# Editing a minibinder against a sugar epimerase

Target, a sugar epimerase or one domain of it: MAHLISGDMIVDERGTVKFVNDFDFKNVKRFYQVENHARGYIRAWHGHKTEDKYVYVVSGSALVGVVDLKTEEIQKFILSAKKPRVLWVPANSANGFMSLEENTKVIFFSSHTLEESKKDDLRFPYDKWNIWNIDYY

Starting binder: DKEEVKELKKQLKNAVKAIKKEGFQPLKENKGLADAMIKFLDENEFDSLFDLLKKFEAFLEKKDAEDDFPLIKFILRKNGFEELVDSYDNQ

Predicted structure:
């Protein structure tokens, strides 16, 4: 199951240093950064049988979903730049996110090269597991 | 202005309840956190809409729950408080 790797930050008169020192790059072969046009935009669902993903919010905040592809169990996370953490998304999961703020930037680290990842790319409609419409109506 | 503060309190409590019901982390893992948020809102008085948001945000930080605030604000925007929340974020 997906879980969070906790980080921290130091603030001084020059600014902020954010870190996730328990995050080990041993399993990481590449990364990429995503920014949606506006808050409320969704990118989901990206499934992988063998690829691990790691999610880090650089700025802003995101609602992140992780679905176990075997059981279809859903985990839901709120990640923000104010509290540095890395979300481990294990193999055999689908992942997606929705931006909660303007200018939200999210880095994905991957256990696979781009070429390997292309061979392990399962796509599902964003509303197959529709966790995105949160309201109290 | 007093009525506006009362309405924002109500909407914040509704947002907290919605997040709890949906089972988002960290509210799912921290039993009693949603109740503590609601209790904070009920037991305190606020001078303005910004004062309410500021004190509520500070309360969340004290409870290590600052990640809940972006989702709460997102819900508020959907429920008639977009201009208020945008103004708060841009101050």
């Amino acid at each position: 199951m997906a879980h969070l790797i906790s980080g921290d930050m130091i603030v001084d008169e020059r600014g902020t240093v954010k870190f996730v020192n328990d995050f080990d790059f041993k399993n990481v072969k590449r990364f990429y950064q995503v920014e949606n046009h506006a808050r409320g935009y969704i990118r989901a669902w990206h499934g992988h049988k063998t690829e691990d993903k790691y999610v880090y919010v650089v700025s802003g905040s995101a609602l992140v979903g992780v679905v176990d592809l075997k059981t279809e169990e859903i985990q839901k996370f709120i990640l923000s730049a104010k509290k540095p953490r890395v979300l481990w998304v294990p193999a055999n999961s689908a992942n997606g996110f929705m931006s909660l703020e303007e200018n939200t930037k999210v880095i994905f680290f991957s256990s696979h090269t781009l070429e390997e990842s292309k061979k392990d790319d399962l796509r599902f409609p964003y509303d197959k597991w529709n966790i995105w419409n949160i309201d109290y109506y | 202005d007093k009525e506006e503060v009362k309405e924002l309190k109500k909407q914040l409590k509704n947002a907290v309840k919605a997040i709890k019901k949906e089972g988002f982390q960290p509210l799912k893992e921290n039993k009693g956190l949603a109740d503590a948020m609601i209790k904070f809102l009920d037991e305190n008085e606020f001078d303005s809409l910004f004062d309410l948001l500021k004190k509520f945000e500070a309360f969340l930080e004290k409870k290590d729950a600052e990640d809940d605030f972006p989702l709460i604000k997102f819900i508020l925007r959907k429920n008639g408080f977009e201009e208020l929340v945008d103004s708060y974020d841009n101050q």

All structures and binding changes below come from computational prediction, and none has been measured.

## Round 1: position 86

The edit is D to E at binder position 86, and computed binding holds level. Either acid forms a salt bridge from helix 6 to target R39, so the extra length appears to add little. The reference, meaning the best design so far, remains the starting binder.

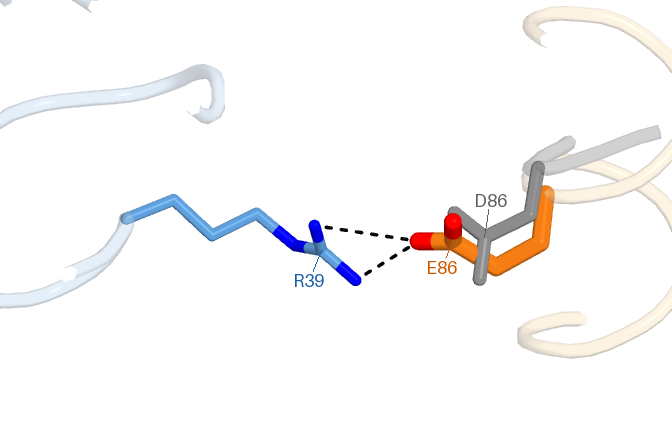
D to E at position 86 beside target R39, with the old side chain gray, the new one orange and target residues blue. Only one of the repeated predictions is pictured each time, with dashes for its possible hydrogen bonds; the text counts only contacts that most of the models share.

## Round 2: positions 24, 74 and 82

Changing F to W at position 24, F to L at 74 and E to Y at 82 gives a predicted loss. In the reference, the binder's loop residue F24 rests against target L63, K76, I78 and I134. Binder F74 in helix 5 lies on target G40, M98 and L100, and binder E82 in helix 6 pairs with target R39. The variant cannot be placed reliably, so its contacts offer no explanation. The edits are dropped.

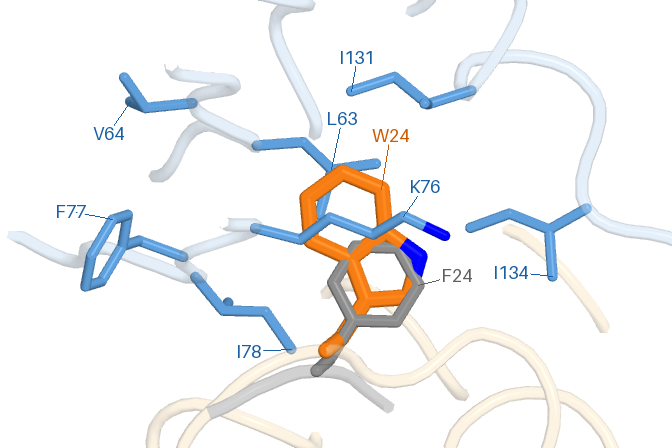
F to W at position 24, near target L63, K76, I78 and I134.

## Round 3: positions 24, 57 and 82

With F to W at position 24, E to R at 57 and E to Y at 82, the design ranks far lower and is discarded. Its placement is again uncertain. Binder E57 in helix 4 forms a salt bridge with target K82, which arginine might repel, but the edits shared with round 2 are also suspects.

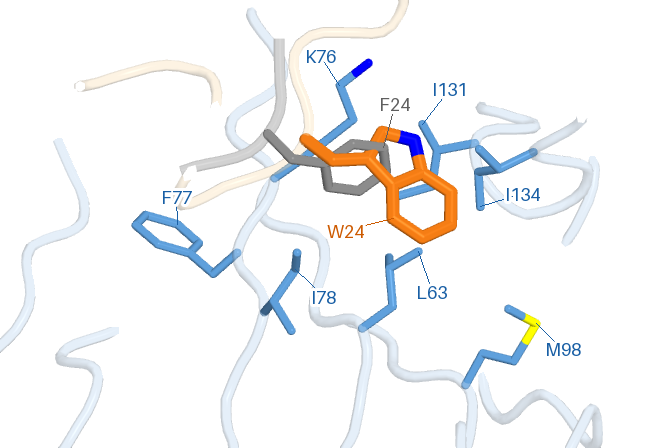
F to W at position 24, with the variant overlaid on the earlier design's pose, near target L63, K76, I78 and I134.

## Round 4: position 77

R to Y at position 77 is predicted to stabilize the complex. This helix 5 arginine lies against target R39, putting positive charges side by side. Tyrosine keeps the contact without the charge, which plausibly relieves repulsion. Binder F74 also reaches target R39, although hydrogen bonds to target K76, S80 and K83 disappear. The variant becomes the reference.

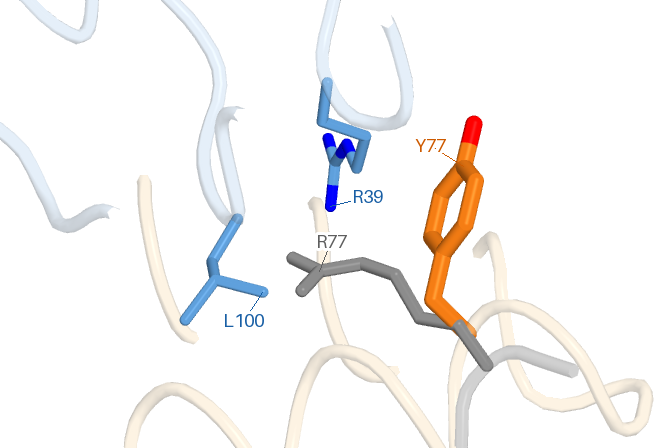
R to Y at position 77, with target R39 and L100.

## Round 5: position 22

After E to Q at position 22, in helix 1, the ranking is essentially unchanged. Glutamine retains a backbone hydrogen bond with target K76 and contact with I134. It gives up the salt bridge to K76 but also removes a negative charge near target D135, and these effects may cancel. The reference stands.

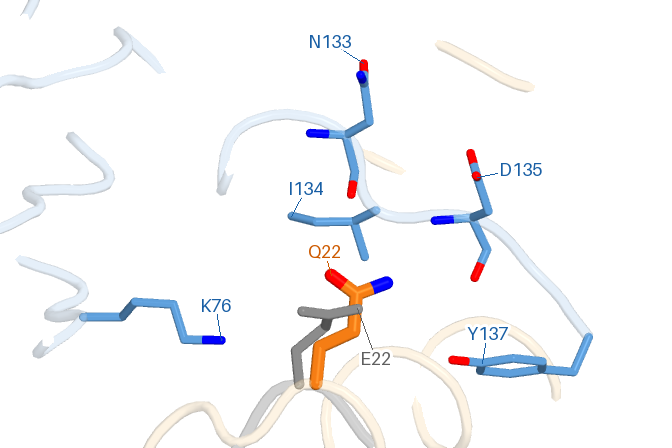
E to Q at position 22, near target K76, I134 and D135.

## Round 6: position 26

P to E at position 26 brings a predicted gain. The helix 2 proline has no lasting contact with the target, whereas glutamate forms salt bridges with target K83 and R85. Binder Q25 also regains its backbone-to-backbone hydrogen bond with the target strand at K76. Charge complementarity probably helps, and removing proline may let the backbone settle. The edit is carried forward.

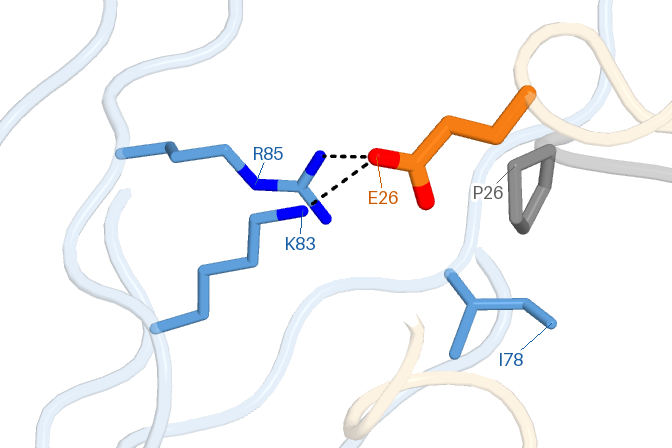
P to E at position 26, with target I78, K83 and R85.

## Round 7: positions 22, 64 and 77

Computed binding goes up with E to Q at position 22, D to G at 64 and Y to R at 77. Binder Q22 trades its salt bridge with target K76 for a hydrogen bond. Binder G64, in a loop, loses the salt bridge to target K83 but keeps a backbone hydrogen bond. Arginine at 77 brings back the like charge beside target R39.

The edited sites alone do not explain the gain. It may come from new hydrogen bonds linking binder Q11, K78 and N79 to target Y136, I134 and D135, respectively. No single edit can take the credit, and all three enter the reference.

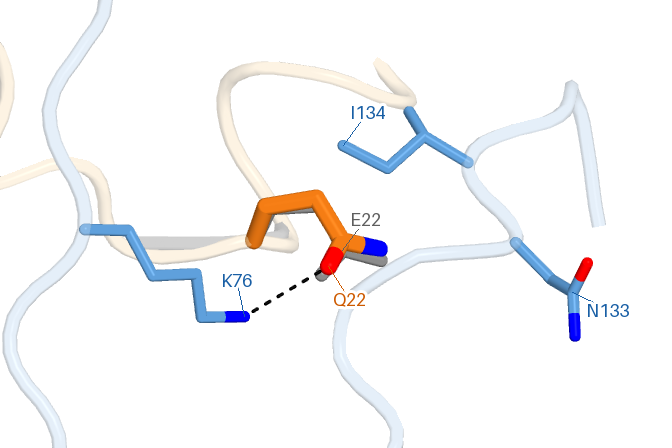
E to Q at position 22, with target K76, N133 and I134.

## Round 8: positions 24, 66 and 86

Combining F to L at position 24, E to K at 66 and D to N at 86 produces a large predicted loss. The smaller leucine still touches target K76 and I78 but no longer reaches L63, F77 or I134. Binder K66 in helix 5 sets a positive charge beside target K82 and K83, while binder N86 only grazes target R39. Poorer packing and poorer charge pairing could both contribute. None of the edits is kept.

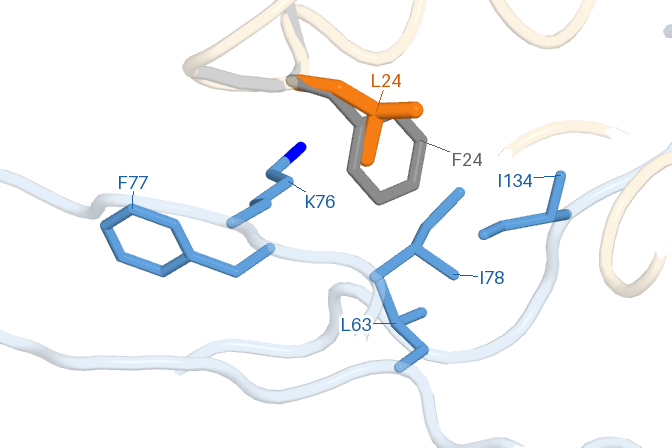
F to L at position 24, among target L63, K76, F77, I78 and I134.

## Round 9: positions 68 and 85

D to Y at position 68, together with V to I at 85, ranks higher. In helix 5, binder D68 hardly reaches target I78, whereas tyrosine packs against it, a suitable pairing of ring and nonpolar side chain. Binder position 85 in helix 6 has no consistent target contact either way. Tyrosine is the more obvious explanation, though an indirect effect of isoleucine cannot be excluded. Both join the reference.

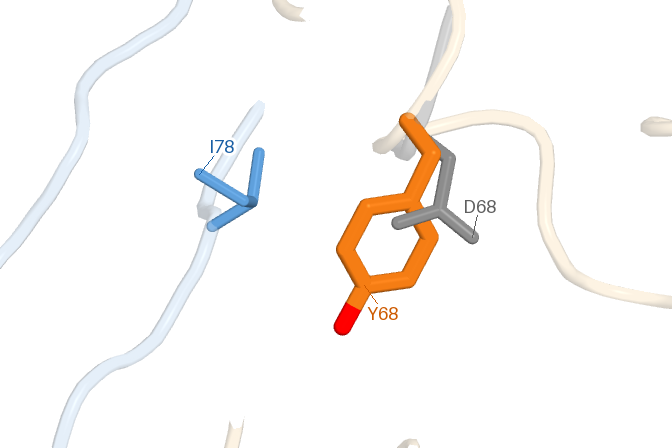
D to Y at position 68, beside target I78.

## Round 10: position 67

D to I at position 67 leaves computed binding about the same. The helix 5 aspartate touches target I78 and K83, hydrogen bonds to S80 and forms a salt bridge with R85. Isoleucine loses the polar bonds but packs against I78, S80 and K83, which may compensate. The reference keeps aspartate.

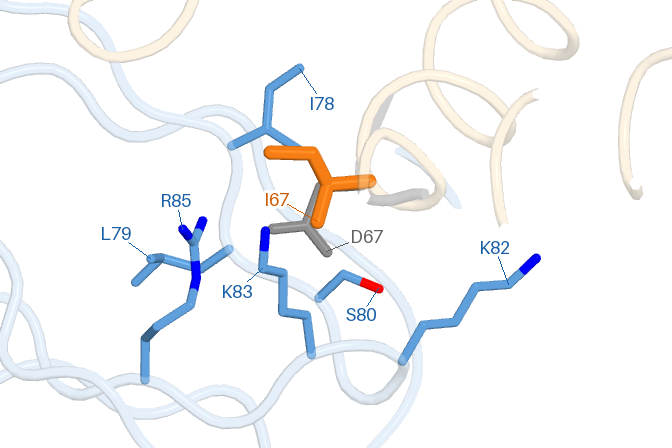
D to I at position 67, near target I78, S80, K83 and R85.

## Round 11: positions 66 and 67

E to H at position 66 and D to M at 67 yield neither a predicted gain nor a loss. Histidine stays against target K82 and K83 and adds a hydrogen bond to the K82 backbone. Methionine touches target I78 and K83 without the polar bonds to S80 and R85, again suggesting that those bonds are replaceable. The reference is unchanged.

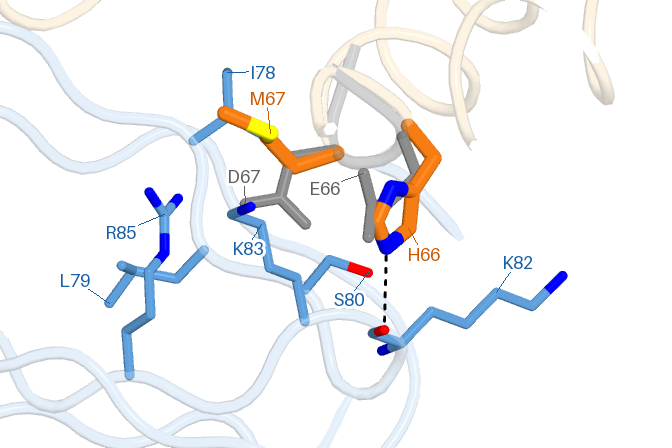
E to H at position 66 and D to M at 67, near target I78, K82, K83 and R85.

## Round 12: position 71

L to W at position 71 is predicted to destabilize the complex. The helix 5 leucine sits against target I78, L100 and I134, and tryptophan extends this to L63 and M98. However, binder F24 loses contact with target I134, and binder K78 and N79 lose their hydrogen bonds to target I134 and D135. The bulky ring seems to improve its own packing at its neighbours' expense. Leucine stays.

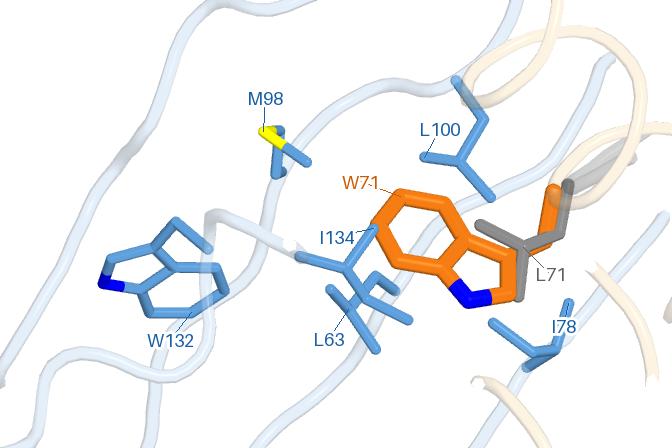
L to W at position 71, among target L63, I78, M98, L100 and I134.

## Round 13: positions 67, 70 and 86

With D to W at position 67, P to H at 70 and D to W at 86, computed binding falls sharply. Binder W67 retains only the contact with target I78. In helix 5, binder P70 lies against target S61, K82 and E101; histidine keeps S61 but shifts toward I78 and hydrogen bonds to S80. Binder W86 loses hold of target R39, and binder F24 slips off target F77 and I134. Crowding and lost charge pairing are both plausible causes. The variant is set aside.

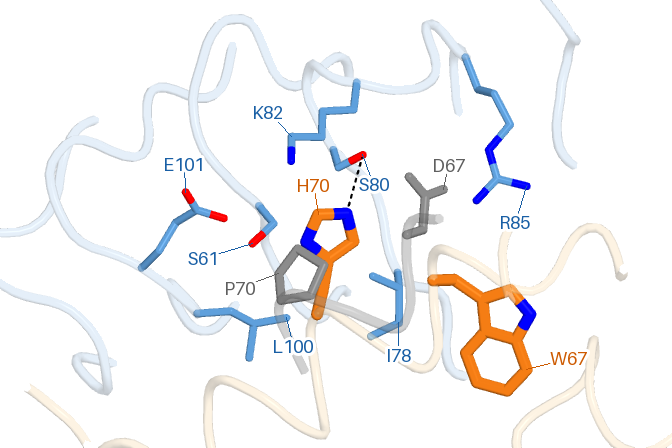
P to H at position 70 and D to W at 67, near target S61, I78, S80 and K82.

## Round 14: positions 22, 26 and 67

The variant with Q to F at position 22, E to L at 26 and D to N at 67 is expected to be a weaker binder. Phenylalanine adds packing on target L63 and I131 but loses the side-chain hydrogen bond to K76. Leucine touches target L4, as the glutamate does, and asparagine hydrogen bonds to the target's I78 backbone. Neither can form a salt bridge with target R85. Since losing the acid at 67 alone is tolerated, losing both acids may be the problem, though phenylalanine could also be responsible. The reference holds.

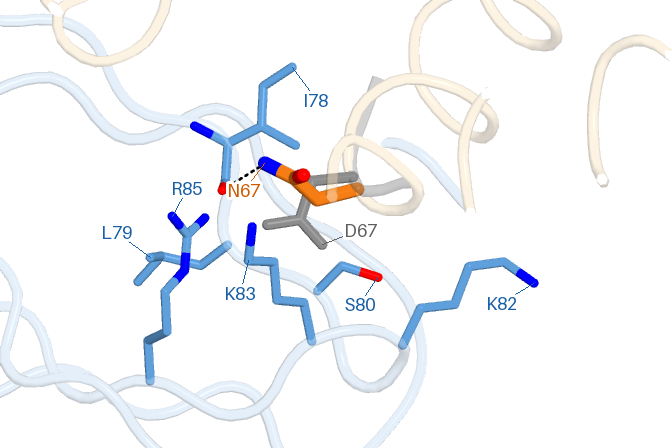
D to N at position 67, near target I78, S80, K83 and R85.

## Round 15: positions 66 and 86

E to M at position 66 plus D to W at 86 ranks lower. Methionine keeps contact with target K83 but not K82, and tryptophan again forfeits the salt bridge to target R39. Every variant lacking an acid at binder position 86 has ranked lower, which suggests that this charge matters, although each carries other edits. Neither edit is adopted.

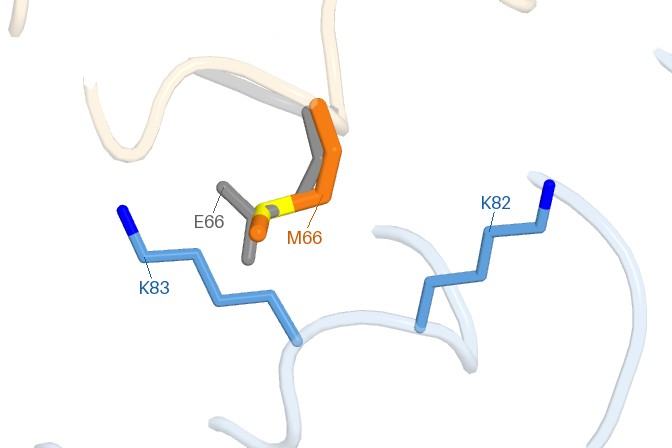
E to M at position 66, beside target K82 and K83.

## Round 16: position 78

K to L at position 78 makes little difference to computed binding. The helix 5 lysine hydrogen bonds to target N133 and the backbone of I134, while leucine merely brushes I134. These bonds appear dispensable, so their loss at this position is unlikely to explain round 12 by itself. Lysine remains in the reference.

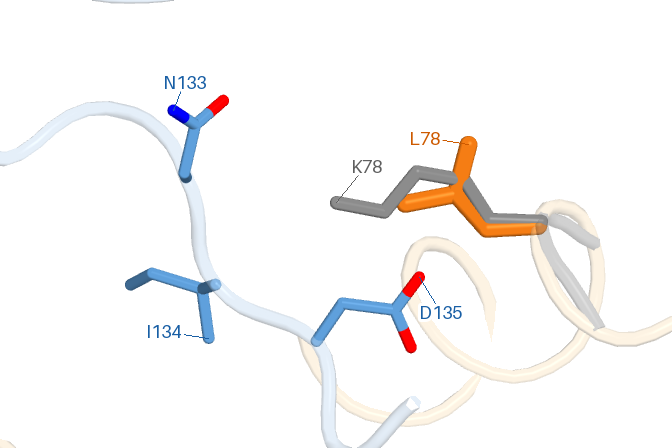
K to L at position 78, near target N133, I134 and D135.

## What this target wants from a binder

The best design is the reference from round 9: DKEEVKELKKQLKNAVKAIKKQGFQELKENKGLADAMIKFLDENEFDSLFDLLKKFEAFLEKKGAEDYFPLIKFILRKNGFEELIDSYDNQ

It ranks far higher than the start and has a confidently predicted interface. Its net edits are E to Q at position 22, P to E at 26, D to G at 64, D to Y at 68 and V to I at 85.

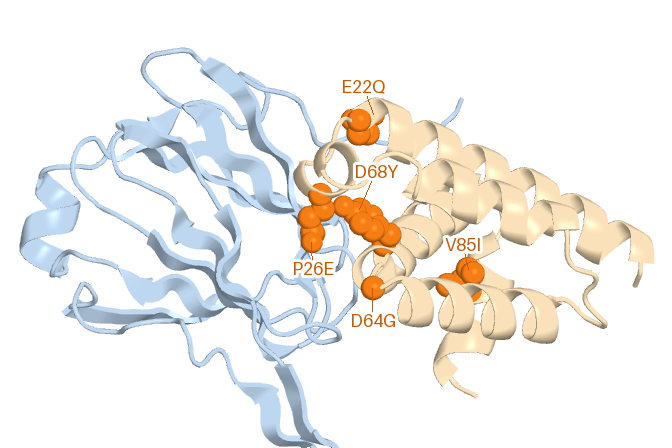
The final complex, with the target pale blue, the binder pale orange and side chains that differ from the start as orange spheres.

The predictions favor a well-fitted nonpolar core, with binder F24, L71 and F74 covering target L63, I78, M98, L100 and I134, and binder Y68 adding a ring against target I78. Around it, binder Q25 pairs with the target backbone at K76, while helix 1 and binder I75 and N79 gather around target Y136.

At the edges, they favor acids facing the target's positive side chains: binder E26 near target R85, binder E57 near target K82, and binder E82 and D or E at 86 near target R39. Of these, only the benefit of E26 is shown by a single edit. Binder positions 22, 67 and 78 are more permissive, accepting E or Q, D or I, and K or L, respectively. Tyrosine at 77 helps on its own, yet the best design has arginine there, so that preference may depend on context.

The predictions argue against tryptophan at binder position 71. More tentatively, because the evidence comes from combined edits, they also disfavor resizing binder F24, removing the acid at 86 and leaving target R85 without an acidic partner.